# Substitutions in a nanobody against a Cellvibrionales prolyl isomerase

The target was a peptidyl-prolyl cis-trans isomerase from Cellvibrionales: MVICQNSAVSFQYTLTDEKGKEIGSSPEDHPLEYIHGLGKIIPGLERALEGKKVGDEVLVTVEPKDAYGEKFDHLINEVPRANFGENEKDLKVGRRFQANTDKGTVTVDIIALTDETVTVDGNHPLAGKTLTFDVKILEVREATKEEIESCSEEEDIKTKH

The starting binder was a nanobody: QVQLVESGGGVVQTGDSLMLSCTVSGHTDRIQAMGWFRQTPRKQREFVAAIDVLDGSTIYGNSVKGRFTVSRDNAKNMVYLRMNSLKPEDTAVYFCAVDDHPIGPRNRPSNYHYWGQGTQVTVSS

Predicted structure:
Amino acid sequence: MVICQNSAVSFQYTLTDEKGKEIGSSPEDHPLEYIHGLGKIIPGLERALEGKKVGDEVLVTVEPKDAYGEKFDHLINEVPRANFGENEKDLKVGRRFQANTDKGTVTVDIIALTDETVTVDGNHPLAGKTLTFDVKILEVREATKEEIESCSEEEDIKTKH
Amino acid sequence: QVQLVESGGGVVQTGDSLMLSCTVSGHTDRIQAMGWFRQTPRKQREFVAAIDVLDGSTIYGNSVKGRFTVSRDNAKNMVYLRMNSLKPEDTAVYFCAVDDHPIGPRNRPSNYHYWGQGTQVTVSS
């Protein structure tokens, strides 16, 4: 059976950046599962797995536009420390948390601090990265009607911004 | 290893609100998302809600969208589920779970590696 629309797919993977540094991988005893053709994984990976079968090894490189998007400089801002409210005492470079802004509450990464300001980065951690997946297909089956209906009831979080 | 303990379940009436809590402990550095699932006898676990640890985005099952809210307290390693406008159909054992995959869908129980023991919510007519 080959991967096509509504295939339930299980695979193991290693994910690296453009410099070959491993960003992550499936746990050895816990492969990733999804239903194909419903936009539940990043677009570049989903396209590359179409037509593959159990035992196939797939090496695919995905540009940001087909993964987690471009990194944008306008999402890097300097804001007053007071915008963090009671979290101000917990500010450290490298910490990630929610901040109050003029446009509401957002999740940001702290990249710089002064006595009065915080420089925050609102980009997804993988934004702007070209990603290489080394995939091993472990299982392909037809998804059940119930599984397909469960997927159509909610959006996948993989492609935000 | 990661351990999860749910609390806050109980018996309530139709239209009531309830908040569930989940305390997460152990080796938490690899957690990528936290989810809530529910199960009635003889049925598969149903997806309720999830929150992404990295970007804070949330998703909801269609049966609870607009009524339930998932949130996280990073400092306390806790995840919450606020349930408003409860219906008898919401009666179930509610489980919190963690997903350690850096990619992939957050609404499939099979992608969640660590699970709590569950807490019962019963909504009376």

The nanobody's CDR3 lay across a hydrophobic patch formed by target Tyr13, Leu32, Tyr34 and Phe133, bordered by His30, Glu33 and Lys40. CDR2 reached target His124 and Pro125, while the framework met the acidic tail around target Glu153. Numbering is sequential along each chain and follows no antibody scheme.

All structures and binding effects here came from computation, not experiment. Each design was built on the best one so far, the template, and compared with it.

## H101Y + I103V + N107G + Y112K

Binder His101 lay against target Ser26, His30, Pro31 and Leu32, and binder Ile103 against target Tyr13, Leu32 and Phe133. Asn107 hydrogen-bonded to target Glu154, and Tyr112 grazed target His30. With all four replaced, computed binding went down sharply. The nanobody could not be placed reliably, so no contacts were available to explain the loss.

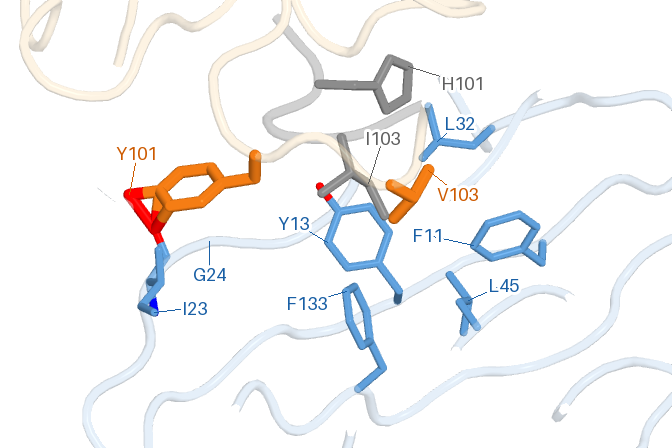
I103V and H101Y near target Tyr13, Leu32 and Phe133, with old side chains in gray, new ones in orange and target residues in blue. Dashes in these pictures mark polar contacts in a single prediction; the text goes by what most predictions agree on, which may be fewer bonds.

## R108I

Arg108 in CDR3 formed salt bridges with target Glu33 and Glu147, but also sat close to target Arg141. Isoleucine was predicted to boost binding, and this design became the template. The new side chain rested on target Glu33 and Tyr34. Exposed salt bridges often contribute little, and nonpolar contact plus relief from charge repulsion probably outweighed their loss.

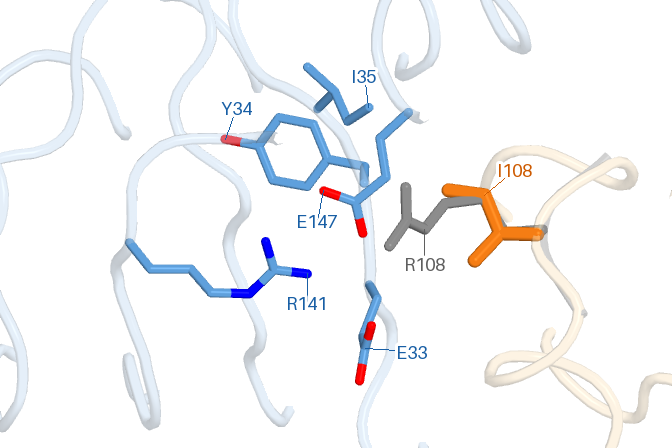
R108I beside target Glu33, Tyr34, Arg141 and Glu147.

## D52W + T58Q + I59R + S110K

In CDR2, Asp52 and Thr58 had no lasting contacts, while Ile59 touched target Glu154. Ser110 in CDR3 hydrogen-bonded to target His30 and Glu33. The set was predicted to be tolerated, without gain, and was not kept. Lys110 formed a salt bridge with target Glu33 but approached Arg141. Arg59 met target Asp156 but approached Lys40, and Trp52 only brushed the target's tail. Attraction and repulsion may have cancelled.

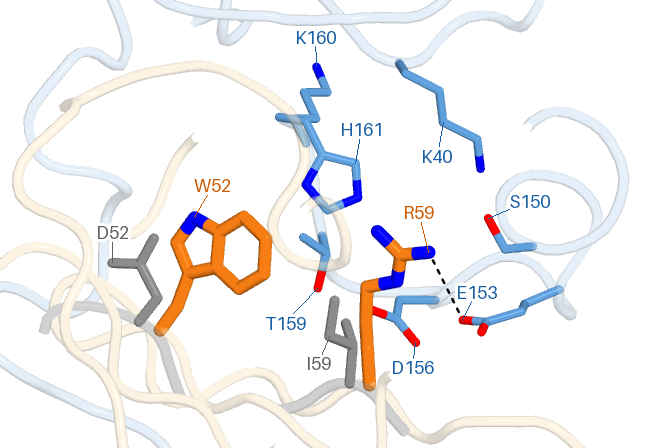
I59R and D52W with target Lys40, Asp156, Thr159 and Lys160.

## P102I + I103L

Within CDR3, Pro102 touched target Tyr13, and Ile103 sat against target Tyr13, Leu32 and Phe133. The design outperformed the template in silico and replaced it. Leu103 kept the same partners, while Ile102 extended to target Leu15 and Ile23 and made a backbone hydrogen bond to Tyr13. Binder His101 traded a hydrogen bond to that tyrosine for packing. Replacing proline frees a backbone NH, which may have helped along with the broader hydrophobic contact, although neither substitution was tested alone.

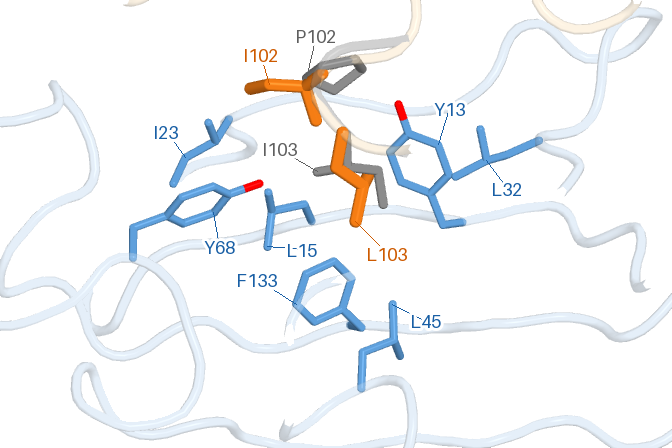
P102I and I103L among target Tyr13, Leu15, Ile23, Leu32 and Phe133.

## Q32H + D99S + D100Q + P109A

Binder Asp100 rested on target Pro27, whereas Gln32 in CDR1 and Asp99 and Pro109 in CDR3 had no consistent partners. Predicted affinity was higher, and all four substitutions entered the template. Gln100 only skimmed target Tyr13, Ser25 and Pro27, and the others still made no stable contact. Elsewhere, binder His101 regained its hydrogen bond to target Tyr13, and binder Asn62 gained one to target Glu153. The benefit may have been indirect, through loop shape or reduced negative charge near an acidic target.

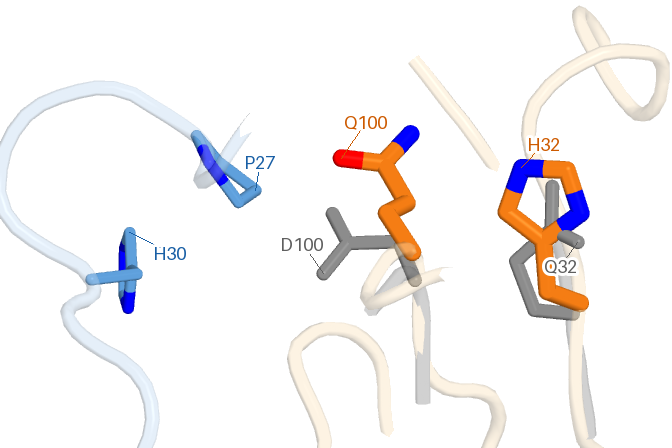
D100Q and Q32H with target Pro27 and His30.

## H101T

Binder His101 now hydrogen-bonded to target Tyr13 and the backbone of His30 and Pro31, and lay against Ser26, Pro31 and Leu32. Threonine was predicted to diminish binding. It retained only the Leu32 contact, probably because its short, branched side chain could not reach the polar partners.

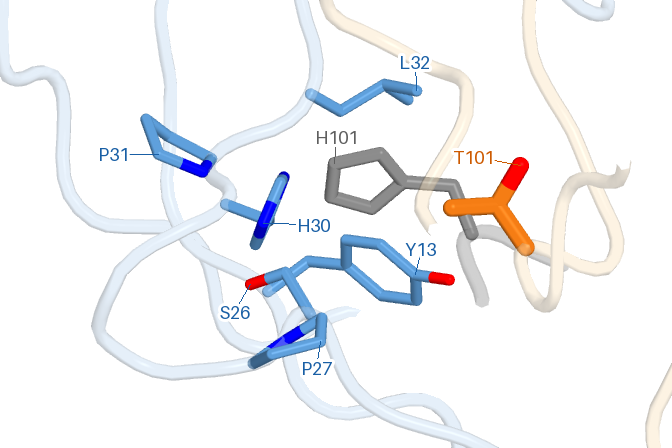
H101T facing target Tyr13, Ser26, His30, Pro31 and Leu32.

## P105W

Pro105 in CDR3 nestled against target Tyr34 and Lys40. With tryptophan there, computed binding went down. Trp105 still touched Lys40 and added a hydrogen bond between their backbones, but lost Tyr34. The large indole apparently could not reproduce the fit of the compact proline ring.

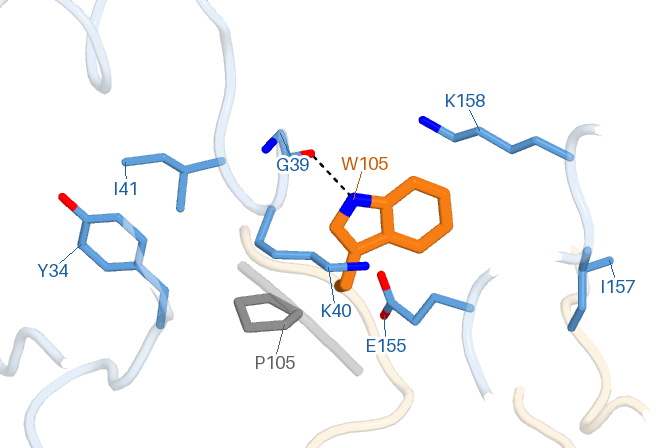
P105W near target Tyr34, Lys40 and Ile41.

## H101D

Aspartate replaced binder His101, the partner of target Tyr13, Ser26 and the stretch from His30 to Leu32. Predicted affinity was about the same, and the template stayed. Like threonine, Asp101 touched Leu32 and lost the bonds to the target backbone, but it preserved the hydrogen bond to Tyr13. That difference suggested that engaging Tyr13 mattered more than having a ring.

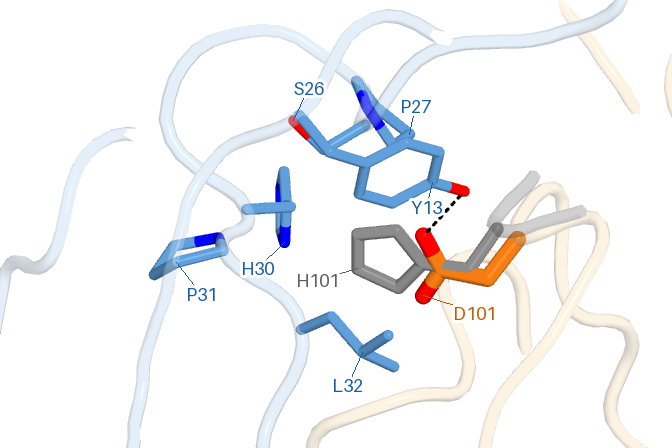
H101D with target Tyr13, His30, Pro31 and Leu32.

## Q100Y + H101R

Binder Gln100 lightly touched target Tyr13, Ser25 and Pro27, next to His101 and its hydrogen-bond network. The paired substitutions were predicted to be severely damaging. Tyr100 found no stable partner, Arg101 kept only target Leu32, and binder Ile102 lost its packing against target Tyr13. Arginine may have been too long for the site and displaced the loop, though the new tyrosine could have contributed.

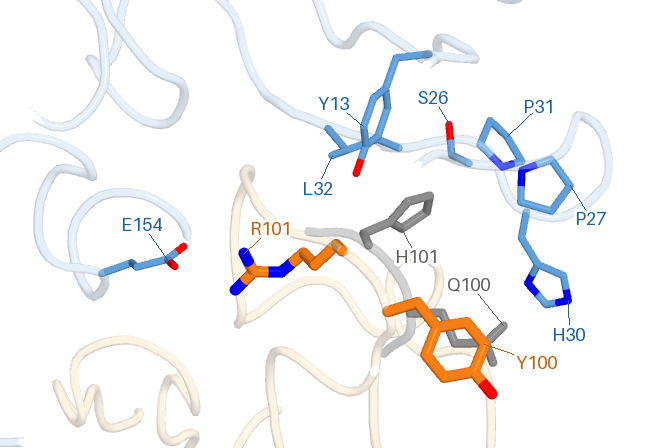
H101R and Q100Y near target Tyr13, Pro27, His30 and Leu32.

## R30S + P105A

Arg30 in CDR1 grazed target Ser25, while binder Pro105 lay on target Tyr34 and Lys40. This design underperformed the template in silico. Ser30 made no lasting contact. Ala105 kept Tyr34 but exchanged packing against Lys40 for a backbone hydrogen bond. Losing the proline ring was a plausible cause, but this pair could not separate the two effects.

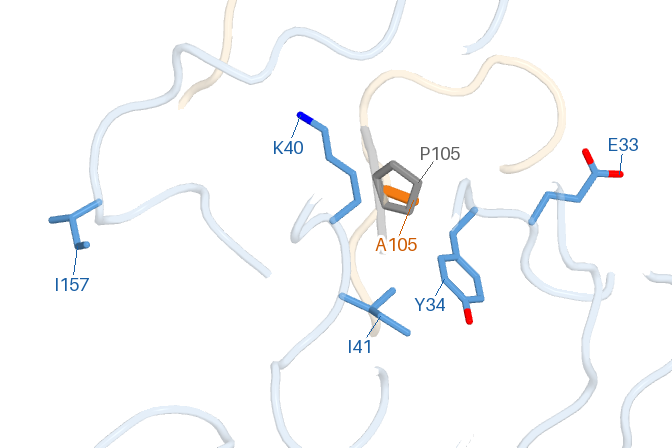
P105A beside target Glu33, Tyr34 and Lys40.

## R30Y + T58F + P105Y + N111R

Binder Arg30 brushed target Ser25, and Thr58 had no regular partner. In CDR3, Pro105 met target Tyr34 and Lys40, while Asn111 lay against target Glu33 and hydrogen-bonded to its backbone. Predicted affinity was far lower after the substitutions. No dependable binding arrangement emerged, so crowding by the larger residues at 105 and 111 remained only a guess.

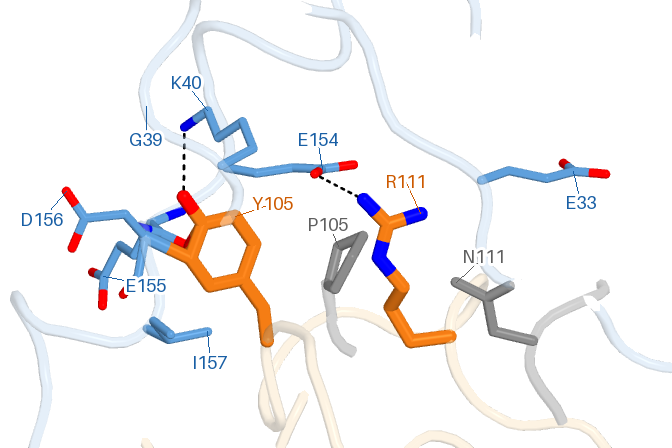
P105Y and N111R with target Glu33, Lys40 and Glu154.

## G104E + R106I

In CDR3, Gly104 made glancing contact with target Leu32, Lys40 and Ile41, and Arg106 had no steady partner. The pair was predicted to be damaging. Glu104 gained a hydrogen bond to target Tyr68, while Ile106 engaged nothing consistently. The new bond may not have repaid the cost of placing a charge beside the hydrophobic patch or restricting glycine's backbone freedom.

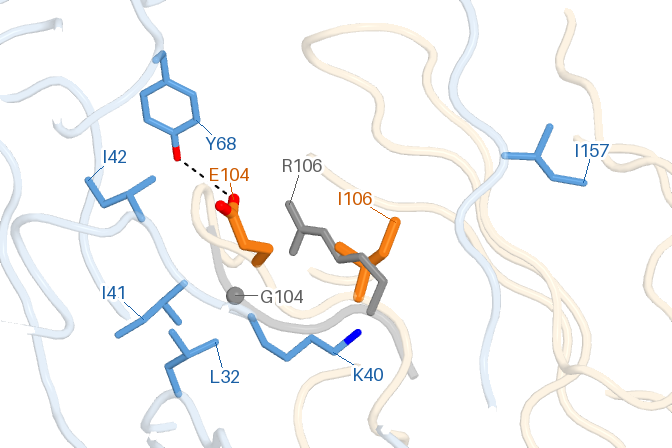
G104E and R106I near target Leu32, Lys40, Ile41 and Tyr68.

## P105A

Here alanine alone replaced binder Pro105 against target Tyr34 and Lys40. Computed binding went down, so this substitution did not need R30S to cause a loss. Ala105 again touched Tyr34 and bonded to the Lys40 backbone without packing against that residue. Proline probably supplied both a fuller fit and a stiffer loop.

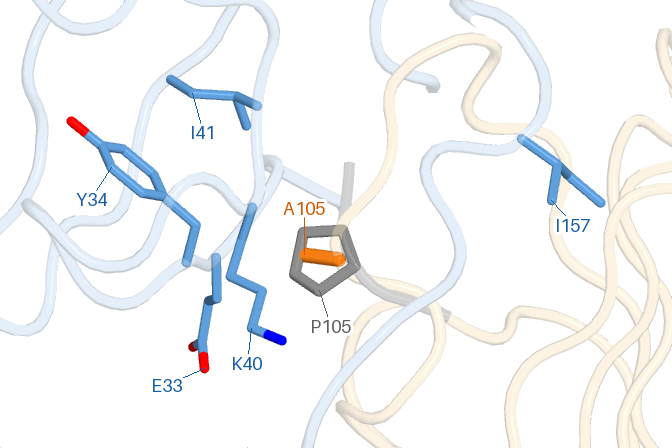
P105A with target Tyr34, Lys40 and Ile41.

## P105S

Serine put a small polar group where binder Pro105 met target Tyr34 and Lys40. It was predicted to diminish binding. Ser105 only skimmed target Glu33, Tyr34, Ile35 and Lys40. Large, small and polar replacements had now each fallen short, pointing to a preference for proline's particular shape.

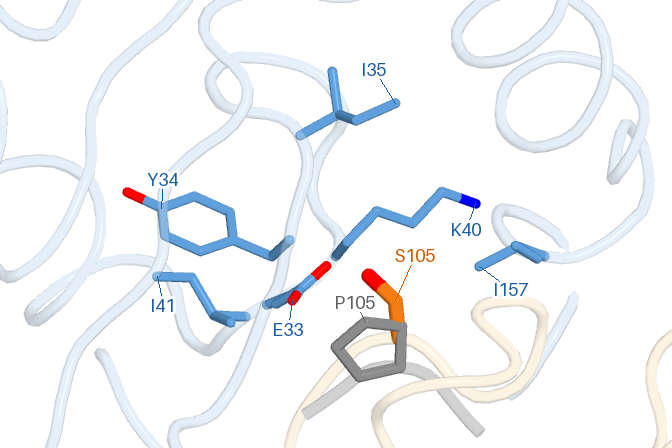
P105S beside target Glu33, Tyr34, Ile35 and Lys40.

## L54I + I102M + S110N + N111Y

Leu54 in CDR2 rested on target His124 and Pro125 and made a backbone hydrogen bond to Arg96. Binder Ile102 contacted target Tyr13 and Ile23, and binder Ser110 and Asn111 hydrogen-bonded to target Glu33. In silico, the design underperformed by a wide margin. Ile54 lost the Arg96 bond, and Met102 no longer packed against Tyr13. Asn110 held on to Glu33, but Tyr111 gave up the bond to its backbone and lay on target Leu32. Any of these losses could have contributed.

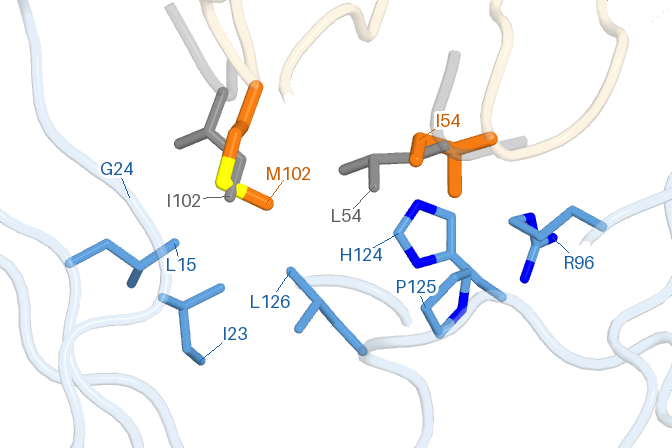
I102M and L54I with target Leu15, Ile23, Arg96, His124 and Pro125.

## R30K + Q100D + I102P + L103I

This design changed binder Arg30, which grazed target Ser25, and restored the starting residues at 100, 102 and 103. Gln100 had only light contacts, while Ile102 and Leu103 together covered target Tyr13, Ile23, Leu32 and Phe133. Predicted affinity was lower. Lys30 had no stable partner, Asp100 engaged target Pro27 and His30, and Ile103 kept leucine's partners. Pro102 lacked both the backbone bond to Tyr13 and the Ile23 contact, consistent with these having helped earlier.

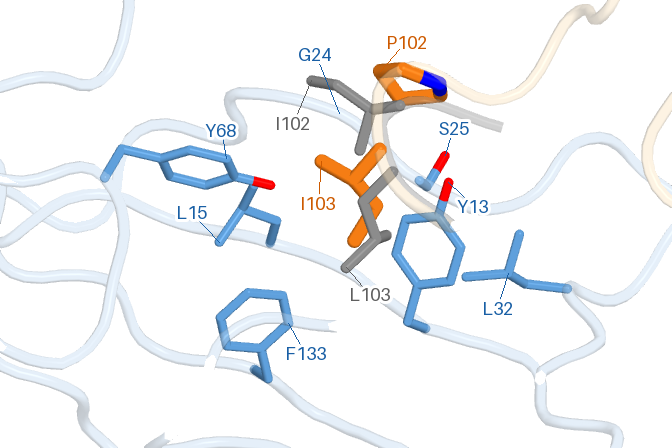
L103I and I102P among target Tyr13, Gly24, Leu32 and Phe133.

## Q32H + D99S + D100Q + P102I + I103L + R108I + P109A

The best design overall was the template established by Q32H + D99S + D100Q + P109A, which already carried R108I and P102I + I103L. Its predicted affinity was far higher than that of the starting nanobody, and its interface was modelled with confidence.

Its sequence was: QVQLVESGGGVVQTGDSLMLSCTVSGHTDRIHAMGWFRQTPRKQREFVAAIDVLDGSTIYGNSVKGRFTVSRDNAKNMVYLRMNSLKPEDTAVYFCAVSQHILGPRNIASNYHYWGQGTQVTVSS

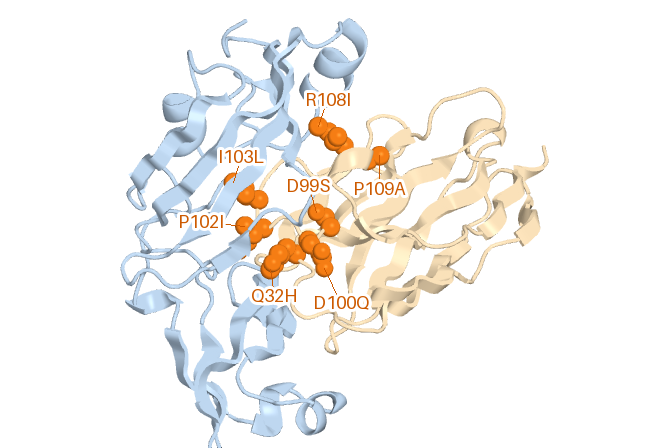
The final complex, with the target in pale blue, the binder in pale orange and side chains that differ from the start as orange spheres.

## What the target wanted from a binder

The predictions favored a CDR3 with aliphatic side chains at 102 and 103, here isoleucine and leucine, covering target Tyr13, Ile23, Leu32 and Phe133, with the backbone at 102 free to hydrogen-bond. Binder position 101 suited a polar residue able to reach target Tyr13, either histidine or aspartate, and position 105 suited proline. At 108, isoleucine was preferred to arginine. Its packing did not persist in the final model, so removing positive charge near target Arg141 may have mattered more.

Around this core, binder Ser110 and Asn111 hydrogen-bonded to target Glu33, and binder Leu54 covered target His124 and Pro125, although none was varied alone. The predictions argued against replacing Pro105 or putting threonine at 101. Less certainly, because the evidence came from combined substitutions, they also disfavored glutamate at 104, proline at 102, and bulky arginine or tyrosine at 101 or 111.